# Designing a minibinder for a Lacibacter DinB family protein

The target is a DinB family protein from Lacibacter.

Target sequence: MQQLTALLDQLTAEQYQQPSAYLSGSTIGQHTRHIIELYQCLLNGYDQQSVCYDDRKRDVRIETDILLAKDFLHDISCNISKENIDLQLTGTYDQTAKEQLHIATNYYRELLYNYEHSIHHMALIRVGIKEVSTAVVADDFGIASSTIRHREQCAQ

Starting binder sequence: GNLLEEADKMFDLVDKYIDKFPNYADILYEFMESMKRYRKLYKEDPEFSLAFEAYLREMVNDAAQILQAIAKANGIDYEFPTYPQ

In silico complex, binder last:
Amino acid sequence: MQQLTALLDQLTAEQYQQPSAYLSGSTIGQHTRHIIELYQCLLNGYDQQSVCYDDRKRDVRIETDILLAKDFLHDISCNISKENIDLQLTGTYDQTAKEQLHIATNYYRELLYNYEHSIHHMALIRVGIKEVSTAVVADDFGIASSTIRHREQCAQ
Amino acid sequence: GNLLEEADKMFDLVDKYIDKFPNYADILYEFMESMKRYRKLYKEDPEFSLAFEAYLREMVNDAAQILQAIAKANGIDYEFPTYPQ
Repeated sequence: MQQLTALLDQLTAEQYQQPSAYLSGSTIGQHTRHIIELYQCLLNGYDQQSVCYDDRKRDVRIETDILLAKDFLHDISCNISKENIDLQLTGTYDQTAKEQLHIATNYYRELLYNYEHSIHHMALIRVGIKEVSTAVVADDFGIASSTIRHREQCAQ
Repeated sequence: GNLLEEADKMFDLVDKYIDKFPNYADILYEFMESMKRYRKLYKEDPEFSLAFEAYLREMVNDAAQILQAIAKANGIDYEFPTYPQ
């Protein structure tokens, strides 16, 4: 979260929304929105012990409004330190499904998935940023070389 | 297709190209390690195997996207396969 916020601090609204040929026409804003929405889906489902990424709330403002995106990244960071609980992952994970599947998981497994998925989208942003901006990124941006993230406490 | 076979094909593609893009080897290595981790969890943890199958599918698609982006950034116009939804 902190590396992505630091990158967003270096971008103009135009660069954030600029289609990238390297990214097959997608934008830094679209990849940022994807990261945020998946994390929000997990956090919103925590109390109900149920997560469905197919049903995640979509908010197109996130891909165009850098300040909103940064606010959401900060909110995620502050709420991510939670106890591990059992969750149910639901969705229609096949081409022929007539009913939703219900898959046993837990918060820490979903958190790890979201973290690794976010790292992958940050790697895409790192490639695309060279096309649209002179922004400077850390050498380990989009790399999980320090993968064991210490549990951050946002309980102030 | 069989998801384990698709993942193995993506391993082979990343391994084939990692030395051709030395400035991006760290990114490609990260994707390989991520796919290896979820492939291992899928095989070794039958209680959560359906969840890890979904995660591995997304990781295979992410690897294809990153290979495509890196190739384009180096002037190579090649379309890498993606796993269909």

All structures here are computed, and every effect on binding is judged from those models rather than measured.

## The binder's second helix and its neighbours

The first design changes the binder's aspartate 26 to serine, arginine 37 to histidine and tyrosine 55 to leucine. The predicted binding outlook is strongly negative. Originally, Asp26 and Arg37 form salt bridges with target Arg126 and Glu116, while Tyr55 hydrogen-bonds to target Glu110. The variant cannot be placed reliably on the target, so its contacts are unknown and no single replacement can be blamed. The starting binder remains the baseline.

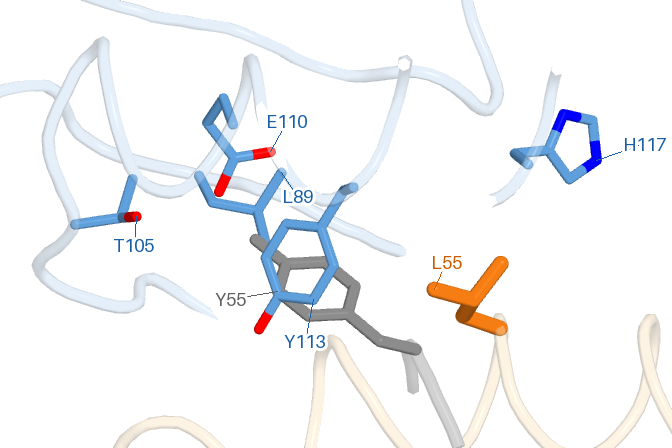
Tyrosine 55 to leucine near target Thr105, Glu110 and Tyr113, with the old side chain gray, the new one orange and target residues blue. Here and below, any dashes link polar atoms that lie close in one sampled model; only those that persist from model to model count as bonds in the text.

The model suggests that changing binder phenylalanine 31 to methionine leaves predicted affinity higher than before. The ring lies against target His120 and Ala123, whereas methionine touches only His120. Binder Ile66 also shifts from Ala123 to His120. A slimmer, flexible side chain may let the helices settle more comfortably. This becomes the baseline.

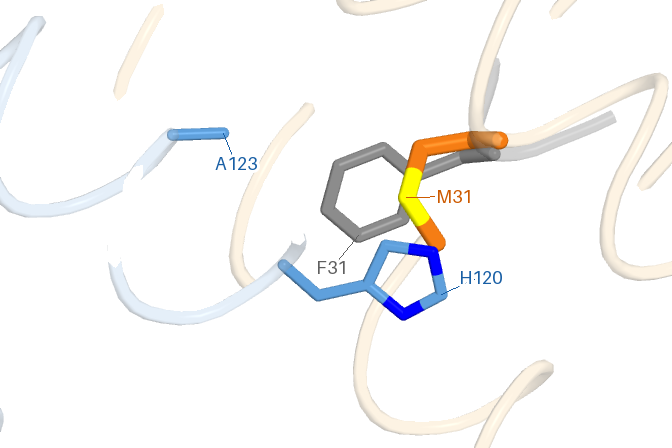
Phenylalanine 31 to methionine, beside target His120 and Ala123.

Next the binder is changed by tyrosine 29 to phenylalanine and glutamate 58 to valine. What follows for predicted binding is enhancement. Phe29 still touches target Thr147 and His150 but loses the hydrogen bond to His150. Val58 meets target Tyr113 and His117, as glutamate did, plausibly sparing the cost of burying a charge against those rings. Both replacements enter the baseline.

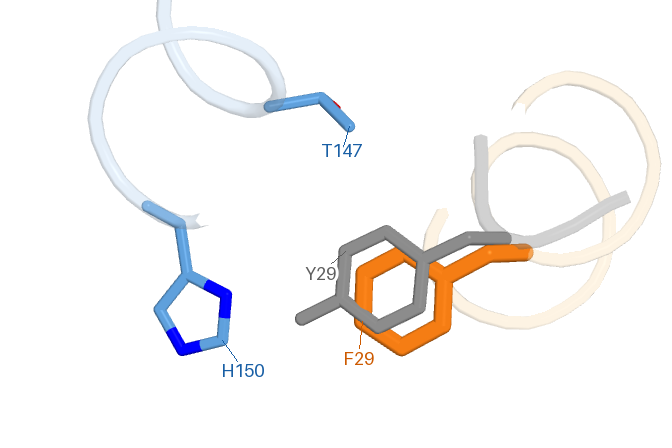
Tyrosine 29 to phenylalanine, with target Thr147 and His150.

With binder phenylalanine 29 to glutamine, methionine 31 to alanine and phenylalanine 52 to asparagine, the modelled interface binds better. Gln29 lets go of target Thr147 and His150, and Ala31 only grazes target His120. Asn52 hydrogen-bonds to target Arg109, where the ring merely rested. Elsewhere, the binder's Asn23 backbone bonds to target Arg126, and Ser34 takes over from Tyr38 in bonding to target Glu116. Less bulk may allow this reseating. All three are carried forward.

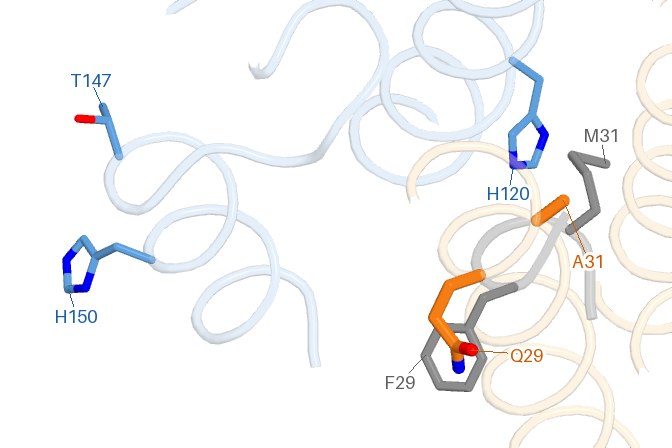
Phenylalanine 29 to glutamine and methionine 31 to alanine, with target His120, Thr147 and His150.

The predicted affinity class for binder glutamate 30 to threonine is essentially unaltered. Threonine keeps the contacts with target Ile143 and Ala144 and removes a negative charge near target Glu116. That relief brings no clear benefit, suggesting the repulsion is mild. The baseline keeps Glu30.

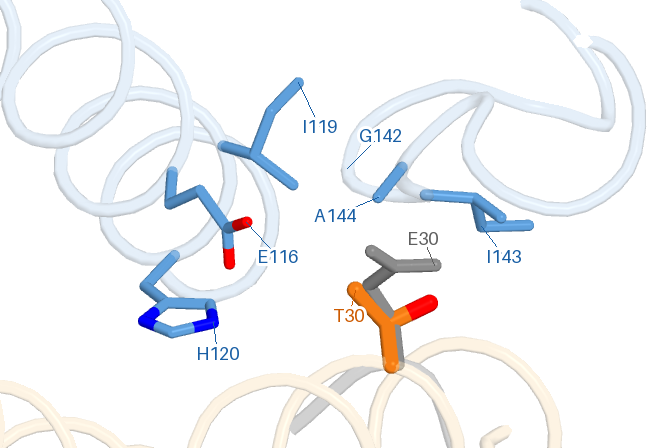
Glutamate 30 to threonine, near target Glu116, Ile143 and Ala144.

## Around the target's Arg109, Tyr113 and Glu116

The design with binder tyrosine 55 to glutamate and alanine 69 to glycine is expected to bind about as strongly as the baseline. Glu55 stays against target Tyr113, trading hydrogen bonds with target Thr105 and Glu110 for a salt bridge to Arg109. It also sits near the like-charged Glu110, so gains and costs may cancel. Gly69 retains little of alanine's contact with target Val127. Neither is kept.

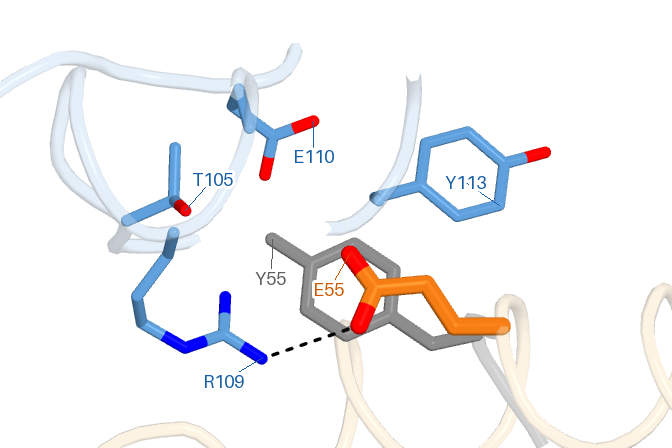
Tyrosine 55 to glutamate, among target Thr105, Arg109, Glu110 and Tyr113.

For binder arginine 37 to glutamate with tyrosine 38 to arginine, the predicted outlook is neutral. The salt bridge to target Glu116 moves from position 37 to 38, perhaps compensating for the reversed charge. Glu37 now lies near that same acid, however, and Arg38 near target Arg109, both like-charge pairings. The baseline stands.

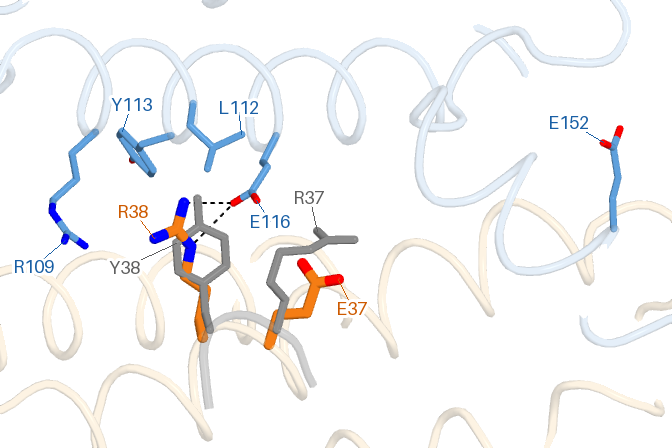
Arginine 37 to glutamate and tyrosine 38 to arginine, near target Arg109 and Glu116.

The model suggests that binder methionine 59 to phenylalanine, together with lysine 72 to histidine, raises predicted affinity. Methionine touches target Tyr113 and Glu116, and the broader ring also reaches His117 and His120, apparently covering this helix face more fully. His72 remains against target Tyr22, exchanging lysine's hydrogen bond to Ser24 for bonds to the backbone of Ala21 and Tyr22. Either could contribute, and both join the baseline.

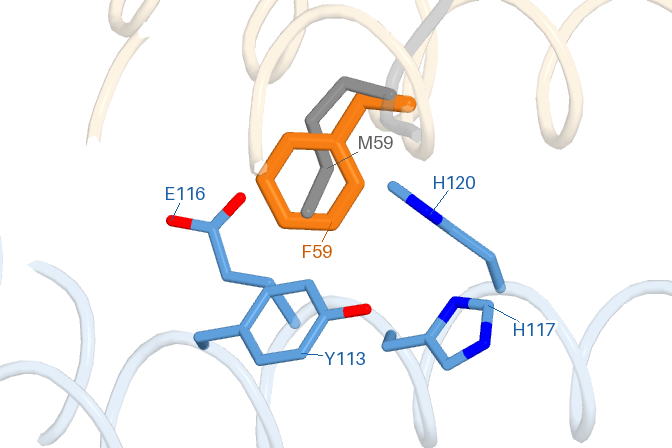
Methionine 59 to phenylalanine, with target Tyr113, Glu116, His117 and His120.

The binder next receives glutamate 30 to tyrosine and tyrosine 38 to isoleucine. The expected result is severe impairment of binding. Tyr30 keeps target Ile119 but loses Ala144, while Ile38 no longer reaches target Glu116. The backbone bond from binder Asn23 to target Arg126 also disappears. Since threonine is tolerated at 30, the ring may be too bulky, though the loss at 38 could matter too. Both are dropped.

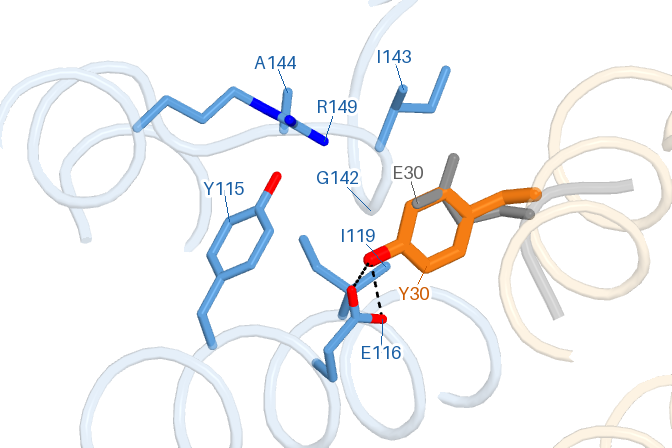
Glutamate 30 to tyrosine, near target Ile119, Ile143 and Ala144.

## Along the target helix from Arg109 to Lys130

With binder isoleucine 18 to methionine and isoleucine 66 to phenylalanine, the interface is predicted to bind far worse. Position 18, in the first helix, has no lasting target contact either way. Phe66 touches target His120, Ala123 and Leu124, just as isoleucine does, yet binder Asn23, Ile27 and Ala69 lose their contacts with target Arg126, Ile143 and Val127, respectively. The ring may wedge the partners apart, although Met18 could also disturb the binder's fold. The baseline is retained.

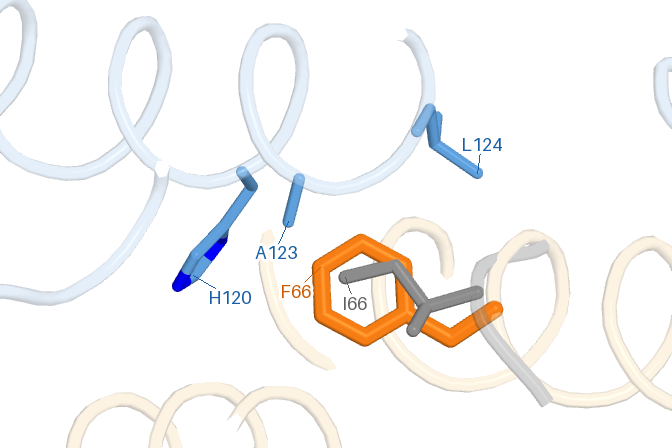
Isoleucine 66 to phenylalanine, beside target His120, Ala123 and Leu124.

The computed affinity class for binder glutamine 65 to methionine plus isoleucine 66 to phenylalanine is heavily compromised. Met65 rests on target Leu124 as glutamine does, and Phe66 keeps isoleucine's partners. Binder Asn23 and Ile27 again lose target Arg126 and Ile143. The repeated pattern casts suspicion on the shared ring, and neither replacement is adopted.

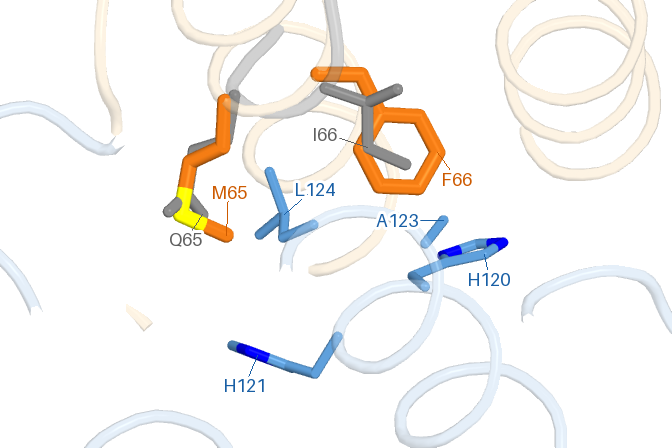
Glutamine 65 to methionine and isoleucine 66 to phenylalanine, near target His120, Ala123 and Leu124.

The variant with binder asparagine 52 to valine and phenylalanine 59 to methionine is predicted to bind less strongly. Valine cannot supply asparagine's hydrogen bond to target Arg109, and methionine gives up target His117 and His120. Both losses are plausible causes, so the baseline keeps Asn52 and Phe59.

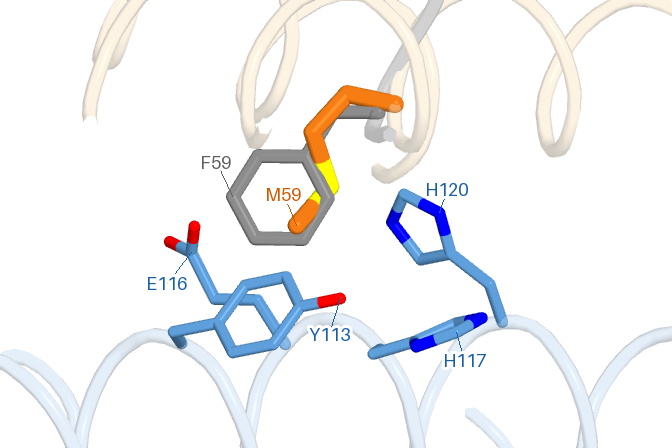
Phenylalanine 59 to methionine, with target Tyr113, Glu116, His117 and His120.

Binder tyrosine 55 to valine with valine 58 to isoleucine has a neutral predicted outlook. Val55 still touches target Tyr113 without tyrosine's hydrogen bonds to Thr105 and Glu110, again suggesting those bonds are dispensable. Ile58 covers target Tyr113 and His117 much as valine does. The baseline is unchanged.

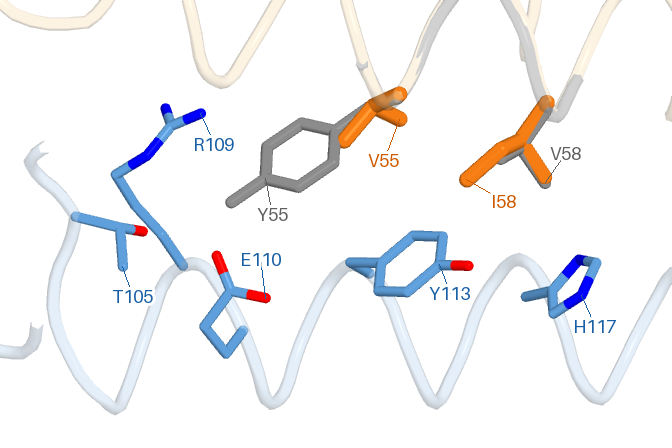
Tyrosine 55 to valine and valine 58 to isoleucine, near target Glu110, Tyr113 and His117.

The model suggests that binder isoleucine 27 to leucine with isoleucine 66 to phenylalanine leaves predicted affinity far lower. Leu27 keeps target Ala123 and Arg126 but loses Ile143. Phe66 retains its neighbours, while hydrogen bonds from binder Asn23, Ser34 and Asp62 to target Arg126, Glu116 and His117 disappear. Crowding at 66 again fits, though that replacement is never tested alone. The pair is set aside.

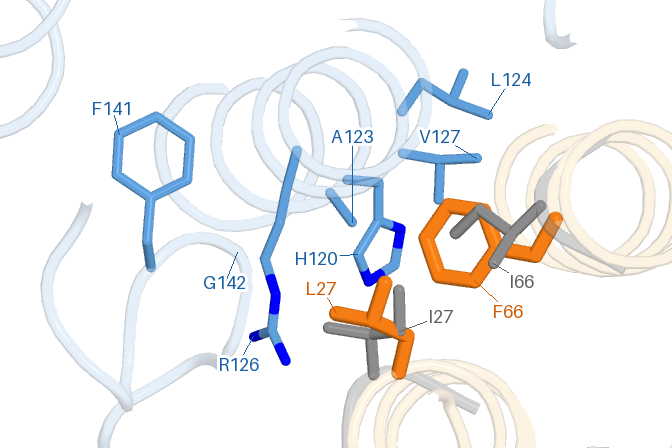
Isoleucine 27 to leucine and isoleucine 66 to phenylalanine, near target His120, Ala123, Leu124 and Arg126.

The binder is changed by isoleucine 27 to tryptophan and alanine 73 to tryptophan. A large loss of binding is predicted. Trp27 loses target Ile143, while Trp73 reaches beyond target Tyr22 to Val127 and Lys130. Target Arg126 loses both its bond to binder Asn23 and its salt bridge to binder Asp26, which pairs with target Arg151 instead. The big rings seem to displace this end of the binder, and neither is kept.

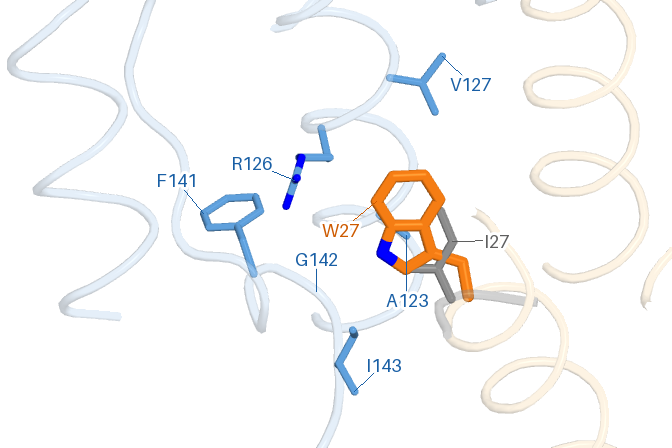
Isoleucine 27 to tryptophan, near target Ala123, Arg126 and Ile143.

With binder phenylalanine 48 to asparagine and phenylalanine 59 to leucine, the modelled interface binds much worse. Asn48, in a loop, touches target Ile103 and Arg109 but abandons the strand residues Ala104 and Thr105. Leu59 retains only target Glu116, losing Tyr113, His117 and His120. Removing two broad rings probably leaves too little surface covered. The baseline stays.

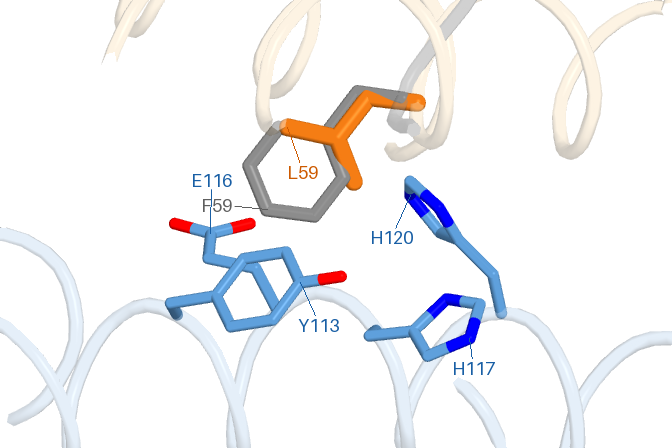
Phenylalanine 59 to leucine, with target Tyr113, Glu116, His117 and His120.

## What this target asks of a binder

The best design carries tyrosine 29 to glutamine, phenylalanine 31 to alanine, phenylalanine 52 to asparagine, glutamate 58 to valine, methionine 59 to phenylalanine and lysine 72 to histidine. Its interface is modelled with confidence, and it is predicted to bind far better than the starting binder.

Final binder sequence: GNLLEEADKMFDLVDKYIDKFPNYADILQEAMESMKRYRKLYKEDPEFSLANEAYLRVFVNDAAQILQAIAHANGIDYEFPTYPQ

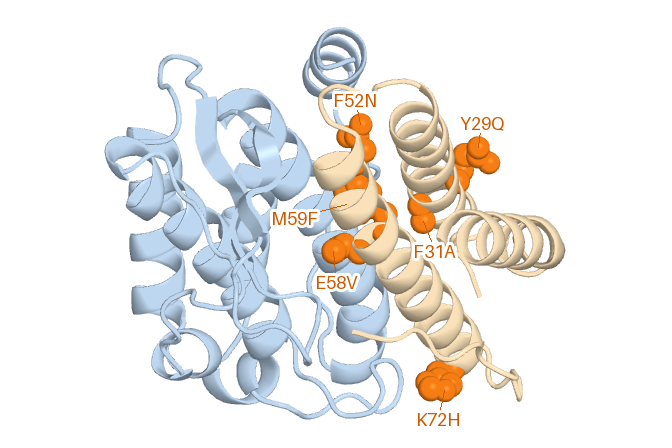
The final complex, with the target pale blue, the binder pale orange and side chains that differ from the start as orange spheres.

The predictions favor close-fitting cover of the target helix from Arg109 to Val127, though most evidence comes from combined replacements. On the binder, that means an aromatic ring at 59 spanning target Tyr113 to His120, a branched aliphatic residue at 58, isoleucines at 27 and 66 around target Ala123, and less bulk than phenylalanine at 31. Binder Phe48 covers the adjoining target strand.

Polar partners surround this core in the favored models. Binder Asp26 and the Asn23 backbone hold target Arg126, Ser34 and Arg37 meet target Glu116, Asn52 bonds to target Arg109, and His72 engages the target backbone at Ala21 and Tyr22. Binder position 55 accepts varied chemistry, and 29 needs no target contact.

The predictions argue against large rings at binder positions 27, 30, 66 and 73, against giving up the rings at 48 and 59, and against replacements that loosen the hold on target Arg126.